# Side-chain changes in a minibinder against NapD

The target is the bacterial chaperone NapD.

Target sequence: MNLSGVLVVAKPEWVEQVVASLQGLPGVEVHQTDAETGRIVVVQEAADIHAELDALKRIKAVPHVIMAEMVYHYIAEDDKVYDQLPPELQADAGEACAIPTYLQD

Starting binder sequence: SEAAMDARLEKPALTYGLTMMVLVKELKAQGASPERIQRTIEKYRAKMFANVARIKSPALRRKLRRTWRDMVRKALQ

Predicted complex (target, then binder):
């Protein structure tokens, strides 16, 4: 079980519609909403890191989402919280990091 | 079953912890006072530990209390 803490940003006038759309996504729960700033805290559950990234892509695709960032993620097998994507996945985003072998395809 | 109930309580507990971590990071970026950050931590600690208190497994309770401490430490880095 992997859990992600995701920050979602939308314009204030769209927050209610974005929240409704997010609540329709499997494994996604809305936990805090700030309509004045358009910031929405979401926690998502996924089976593994690749499913987590696919779920993040679905969150980013919600209409009126300006941006979505996986801020923290918890990996139950490790019993540990991470504040970055694993280094191998950061290379796909253009960030410099070594890729652990277990996450190479 | 007892294991099934514990599993139902673990995810909400971790969810409150992750929510706290995201909010603390946002508050720090906004220049919020240490007092407001601490109030947010205490609010979500209460929510998480309400679920932890209902968990029957002592090992799982210890794991989640340890996880909370690590989450707070990382959020405050």
């Amino acid at each position: 079980m992997n859990l992600s803490g995701v920050l979602v940003v939308a314009k204030p006038e769209w927050v209610e519609q974005v929240v409704a759309s997010l609540q329709g996504l499997p494994g996604v729960e809305v936990h805090q909403t700030d309509a004045e700033t358009g910031r929405i805290v979401v926690v998502q559950e996924a089976a593994d890191i690749h499913a987590e990234l696919d779920a993040l892509k679905r969150i980013k695709a919600v209409p009126h989402v300006i941006m979505a960032e996986m801020v923290y993620h918890y990996i139950a097998e490790d019993d540990k919280v991470y504040d970055q994507l694993p280094p191998e996945l950061q290379a796909d985003a253009g960030e410099a990091c070594a890729i652990p072998t277990y996450l190479q395809d | 079953s007892e294991a099934a109930m514990d599993a139902r309580l673990e995810k909400p507990a971790l969810t409150y912890g992750l929510t706290m971590m995201v909010l603390v990071k946002e508050l720090k970026a906004q220049g919020a006072s240490p007092e407001r950050i601490q109030r947010t931590i205490e609010k979500y600690r209460a929510k998480m530990f309400a679920n932890v208190a209902r968990i029957k497994s002592p090992a799982l309770r210890r794991k989640l209390r340890r996880t909370w401490r690590d989450m707070v430490r990382k959020a405050l880095q």

All structures and outcomes here were computed, and none was measured in an experiment.

## Candidate 1

Changing binder Leu18 to Trp, Lys25 to Glu and Ala75 to Ile was predicted to diminish binding sharply relative to the starting baseline. No reliable binding arrangement emerged. Leu18, in the binder's first helix, had rested against the target's strand residues Leu3 and Val43, where tryptophan may have been too bulky.

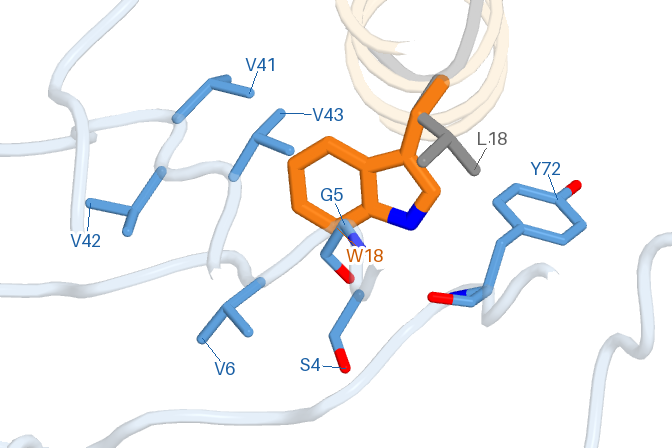
Leu18 to Trp, overlaid on the baseline pose near target Gly5, Val43 and Tyr72, with the old side chain gray, the new one orange and target residues blue. Dashes in these pictures mark polar contacts in a single prediction; a bond that most other predictions lack is treated as absent in the text.

## Candidate 2

With binder Val22 to Arg, Glu26 to Leu and Ala75 to Val, the model found binding far less likely. The binder sat differently: Arg22 met the target's Tyr72 and Tyr74 instead of Gly5, Val41 and Val71, and Leu26 could not keep the salt bridge to target Arg39. A long, charged arginine probably suited valine's nonpolar site poorly.

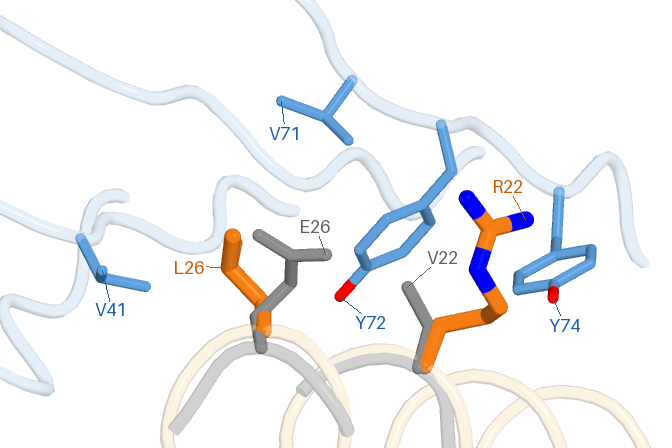
Val22 to Arg and Glu26 to Leu near target Val41, Tyr72 and Tyr74, with the baseline overlaid on the candidate's pose.

## Candidate 3

Binder Leu14 to Tyr and Thr67 to Tyr brought a large predicted drop in binding. Tyr14 gained a hydrogen bond to target Tyr74, while position 67, in the third helix, lost its bond to target Asp79. Both new rings touched target Tyr74, so crowding was a possible cause.

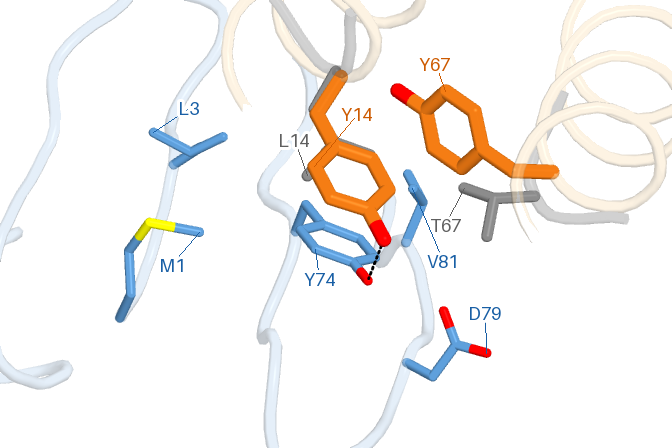
Leu14 to Tyr and Thr67 to Tyr near target Leu3, Tyr74 and Asp79.

## Candidate 4

Changing binder Thr67 to Leu and Lys74 to Leu was predicted to boost binding, and both were carried into a new baseline. Leu67 gave up the hydrogen bond to target Asp79 but lay against the target's Tyr74 and Lys80. Leu74 kept only target Val81 from lysine's partners, and binder Leu18 now reached target Tyr72. Nonpolar packing may have outweighed the lost polar contacts, though neither change was tested alone.

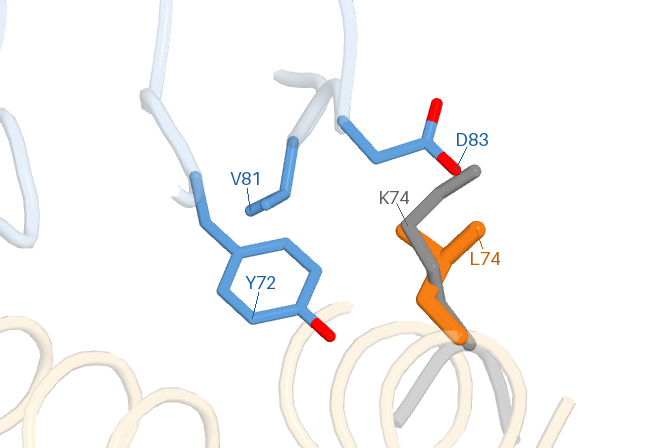
Lys74 to Leu near target Tyr72, Val81 and Asp83.

## Candidate 5

Binder Lys25 to His and Met48 to Tyr left predicted binding about the same, and the baseline stayed. His25 still touched target Val71 but let go of target Tyr72, which binder Leu74 picked up. Position 48, in the second helix, had no lasting target contact either way.

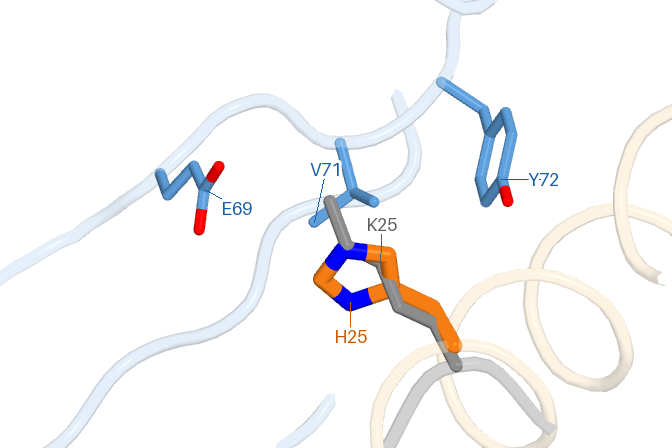
Lys25 to His near target Glu69, Val71 and Tyr72.

## Candidate 6

After binder Leu23 to Met and Glu26 to Ser, binding was about as likely as before, by the model, and neither change was kept. Methionine preserved the packing against the target's Gln32 and Val41. Serine replaced the salt bridge to target Arg39 with a hydrogen bond, suggesting that a neutral polar partner could serve there.

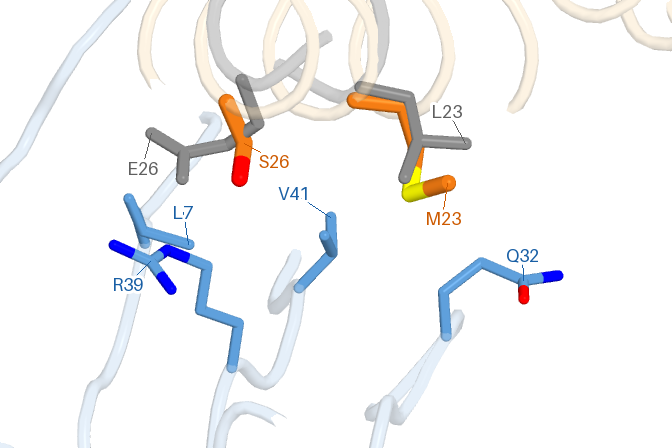
Leu23 to Met and Glu26 to Ser near target Gln32, Arg39 and Val41.

## Candidate 7

Changing binder Lys25 to Arg and Leu67 to Asp made binding less likely, by the model. Arg25 formed a salt bridge with target Glu69, but Asp67 lost leucine's packing and sat close to the target's negatively charged Asp79. That repulsion may have outweighed the new bridge.

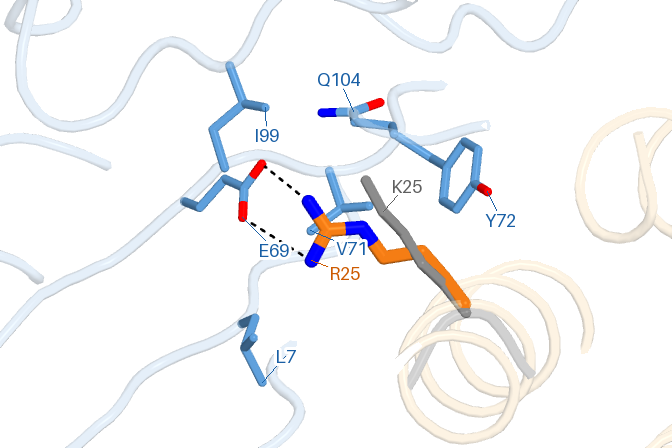
Lys25 to Arg near target Glu69, Val71 and Tyr72.

## Candidate 8

Binder Val22 to Leu, Glu26 to Ile and Leu67 to Phe were together predicted to diminish binding greatly. The model could not place the binder with confidence. Larger side chains at 22 and 67 may have fitted badly, and Ile26 offered nothing polar to target Arg39.

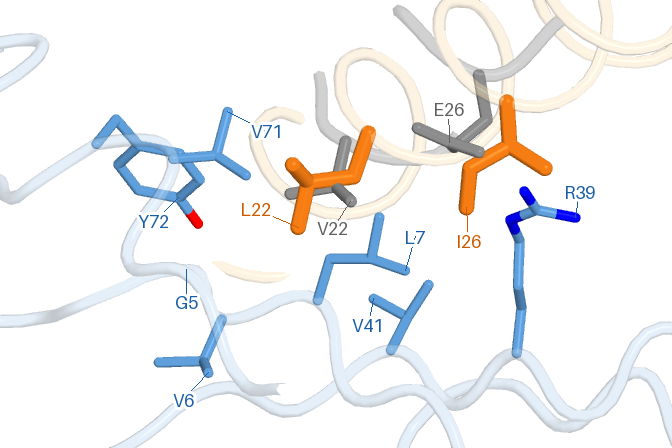
Val22 to Leu and Glu26 to Ile near target Gly5, Arg39 and Val41.

## Candidate 9

The candidate with binder Leu18 to Ala and Arg66 to Asn was far less likely to bind, by the model. Alanine kept target Val43 but no longer reached Leu3 or Tyr72, probably leaving a gap in the nonpolar interface. The shorter Asn66 also lost arginine's hydrogen bond to the backbone of target Asp79.

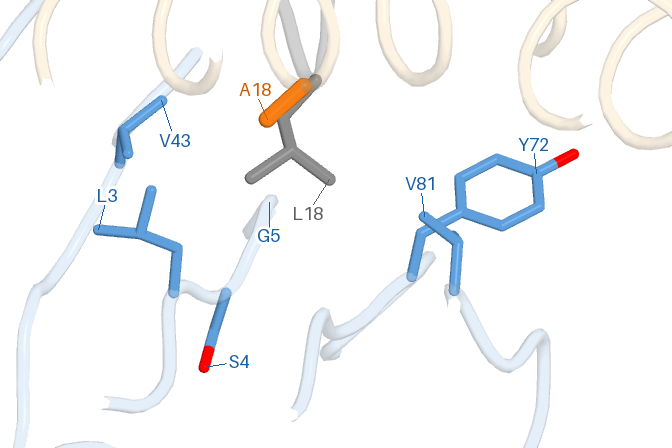
Leu18 to Ala near target Leu3, Val43 and Tyr72.

## Candidate 10

Binder Leu14 to Arg and Val22 to Ile diminished predicted binding. Arg14 bonded to the target's Tyr74 and Asp79, and Ile22 extended to target Val6 and Val71. However, binder Lys63 and Arg66 lost their hydrogen bonds to target Tyr74 and Asp79, so arginine may merely have displaced existing partners.

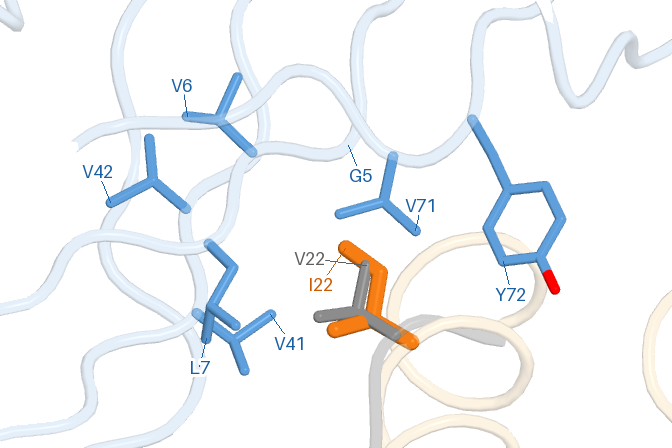
Val22 to Ile near target Gly5, Val6, Val41 and Val71.

## Candidate 11

Pairing binder Val22 to Ile with Glu26 to Lys made binding less likely, by the model. Isoleucine again touched more of the target. Lys26 formed a salt bridge with target Asp34 but abandoned Arg39. Either the charge reversal or the extra bulk at 22 could have been responsible.

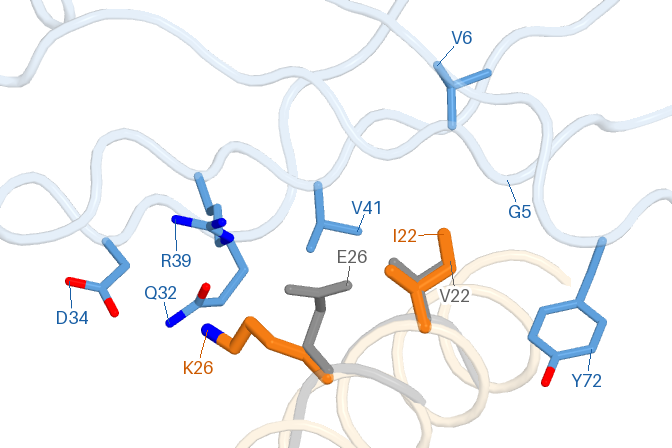
Val22 to Ile and Glu26 to Lys near target Gly5, Asp34, Arg39 and Val41.

## Candidate 12

With binder Leu18 to Pro and Leu67 to Phe, predicted binding fell steeply. No dependable complex was found. Proline lacks the backbone hydrogen that a helix needs, so it may have distorted the first helix as well as removing leucine's packing.

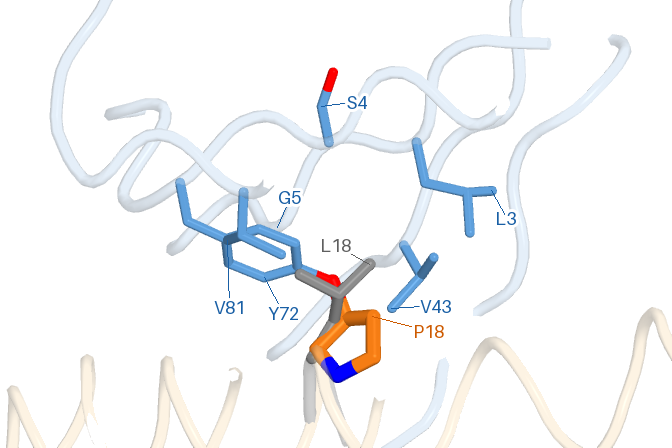
Leu18 to Pro near target Leu3, Val43 and Tyr72.

## Candidate 13

Binder Glu2 to Asp, Tyr16 to Ile and Lys25 to His made little difference to predicted binding, and the baseline stood. Positions 2 and 16 had no persistent contact with the target before or after. His25 again retained target Val71, supporting the idea that histidine was tolerated there.

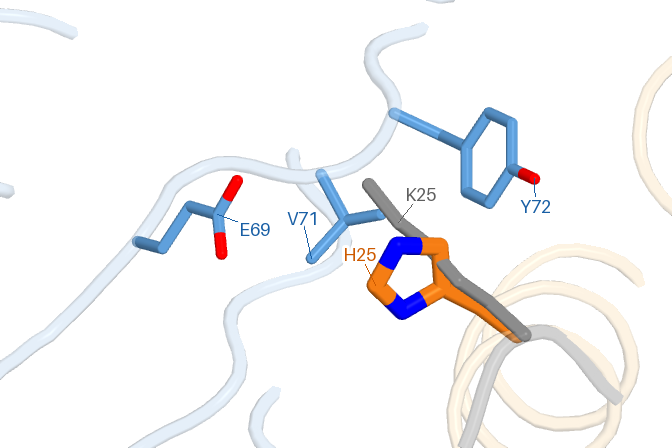
Lys25 to His beside target Glu69, Val71 and Tyr72.

## Candidate 14

Changing binder Lys11 to Glu and Leu23 to Ile was predicted to diminish binding. Lys11 had formed salt bridges with the target's Glu29 and Glu45. Glutamate lost both and placed a like charge beside Glu45, a plausible cause. Ile23 also lost touch with target Val41.

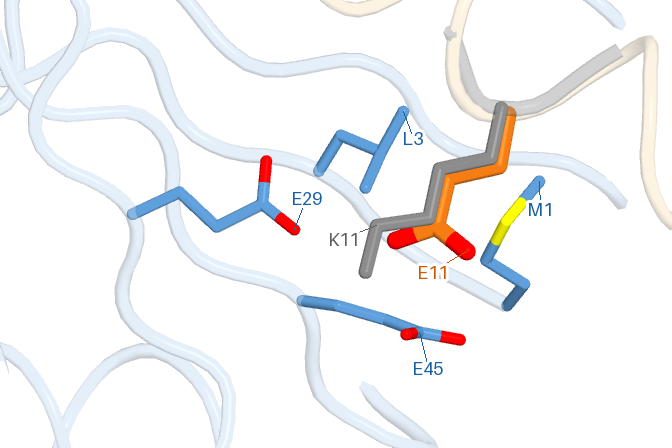
Lys11 to Glu near target Leu3, Glu29 and Glu45.

## Candidate 15

Binder Leu18 to Tyr, Met21 to Leu and Leu67 to Met left the candidate much less likely to bind, by the model. Its position on the target was uncertain. Tyrosine may have overfilled the site at 18, but the other changes also altered side chains that had packed against the target's Tyr72, Tyr74 and Val81.

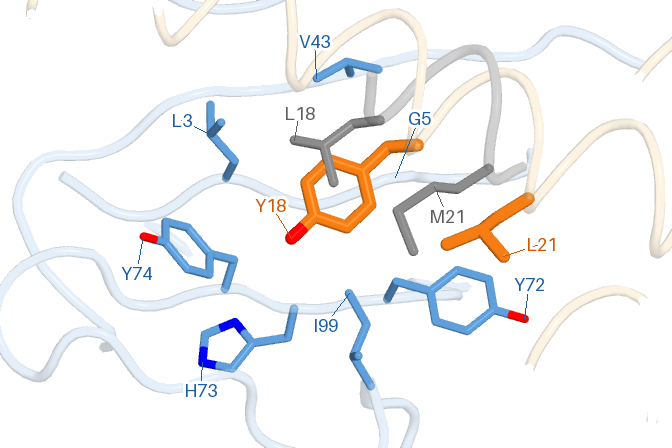
Leu18 to Tyr and Met21 to Leu near target Leu3, Val43 and Tyr72.

## Candidate 16

For binder Leu14 to Phe and Tyr44 to Phe, the model predicted greatly diminished binding. Phe14 kept leucine's target partners, Leu3 and Tyr74, while Phe44 lacked the hydroxyl that had bonded to target Gln32. Contacts with target Met1 faded too, but these modest differences did not fully explain so large a drop.

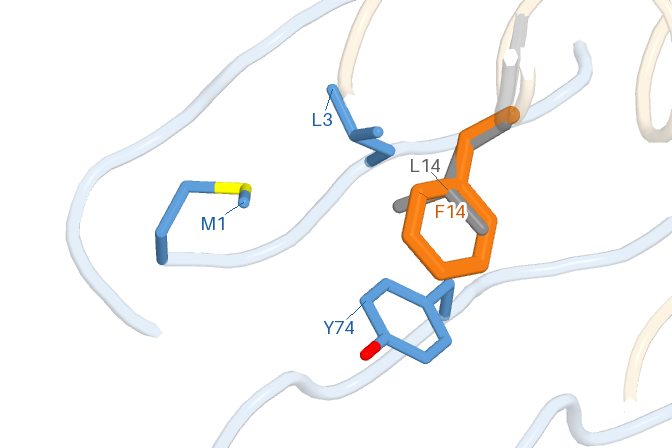
Leu14 to Phe near target Met1, Leu3 and Tyr74.

## Candidate 17

Changing binder Thr15 to His and Lys25 to Glu made binding far less likely, by the model. The binder shifted. His15 left the target's His31 and Val43 and only grazed Tyr82, while Glu25 held no lasting contact. Histidine may have been too large for threonine's site, and glutamate may have been repelled by target Glu69.

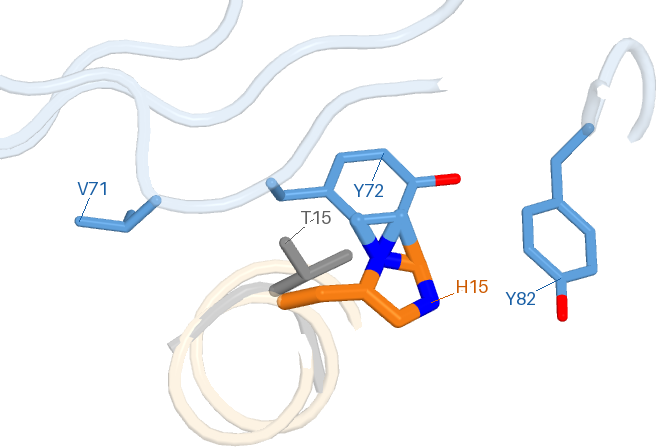
Thr15 to His near target Val71, Tyr72 and Tyr82, with the baseline overlaid on the candidate's pose.

## Candidate 18

Binder Thr19 to Val, Lys25 to His and Lys43 to Glu were predicted to boost binding, and all were carried forward. Valine, shaped like threonine but nonpolar, kept target His31 and added Val41. Binder Leu74 also reached the target's Tyr72, Tyr82 and Asp83. His25 had appeared in neutral candidates and Glu43 had no stable target contact, so Val19 was a plausible contributor, though it was never isolated.

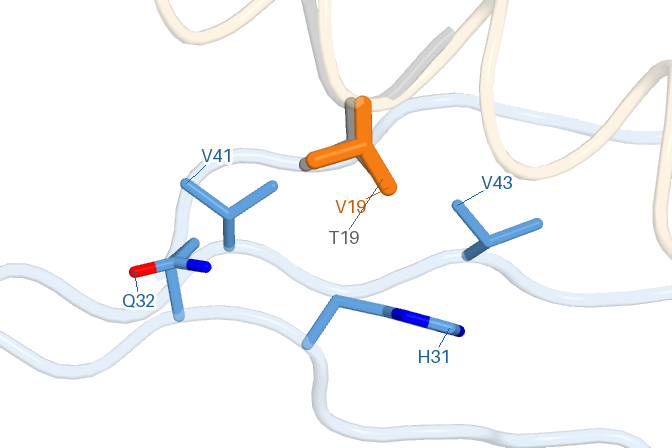
Thr19 to Val near target His31, Val41 and Val43.

## The resulting design

Candidate 18 was the best overall and, by the model, far more likely to bind than the start, with a confidently predicted interface. It carried Thr19 to Val, Lys25 to His, Lys43 to Glu, Thr67 to Leu and Lys74 to Leu.

Final binder sequence: SEAAMDARLEKPALTYGLVMMVLVHELKAQGASPERIQRTIEEYRAKMFANVARIKSPALRRKLRRLWRDMVRLALQ

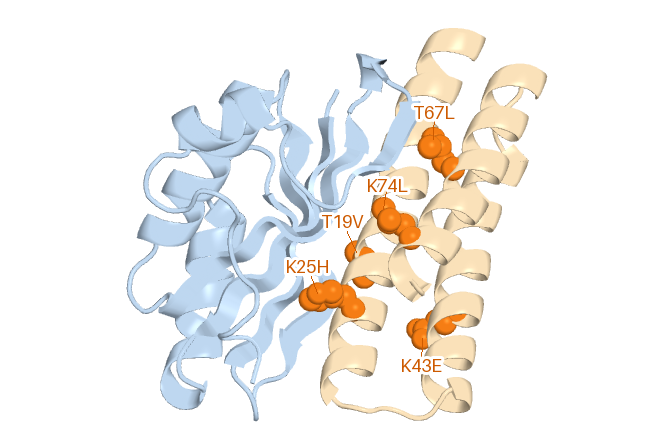
The final complex, with the target pale blue, the binder pale orange and side chains that differ from the start as orange spheres.

## What the predictions favor against NapD

The predictions favored moderately sized nonpolar side chains over the target's strands. Binder Leu14, Leu18, Val19 and Val22, with the compact Thr15, covered the target's Leu3, Gly5, His31, Val41 and Val43. Binder Met21, Leu67, Met71 and Leu74 covered the target's Tyr72, Tyr74 and Val81.

Around this patch, they favored complementary polar partners: binder Lys11 for target Glu29 and Glu45, Glu26 or Ser26 for target Arg39, Tyr44 for target Gln32, and Lys63 and Arg66 for target Asp79.

Changes to avoid, by the model, included aromatic rings at binder positions 14, 15, 18 and 67, alanine or proline at 18, anything larger than valine at 22, acids at 11, 25 and 67, and lysine or nonpolar residues at 26. Because changes always came in groups, these preferences remained inferences.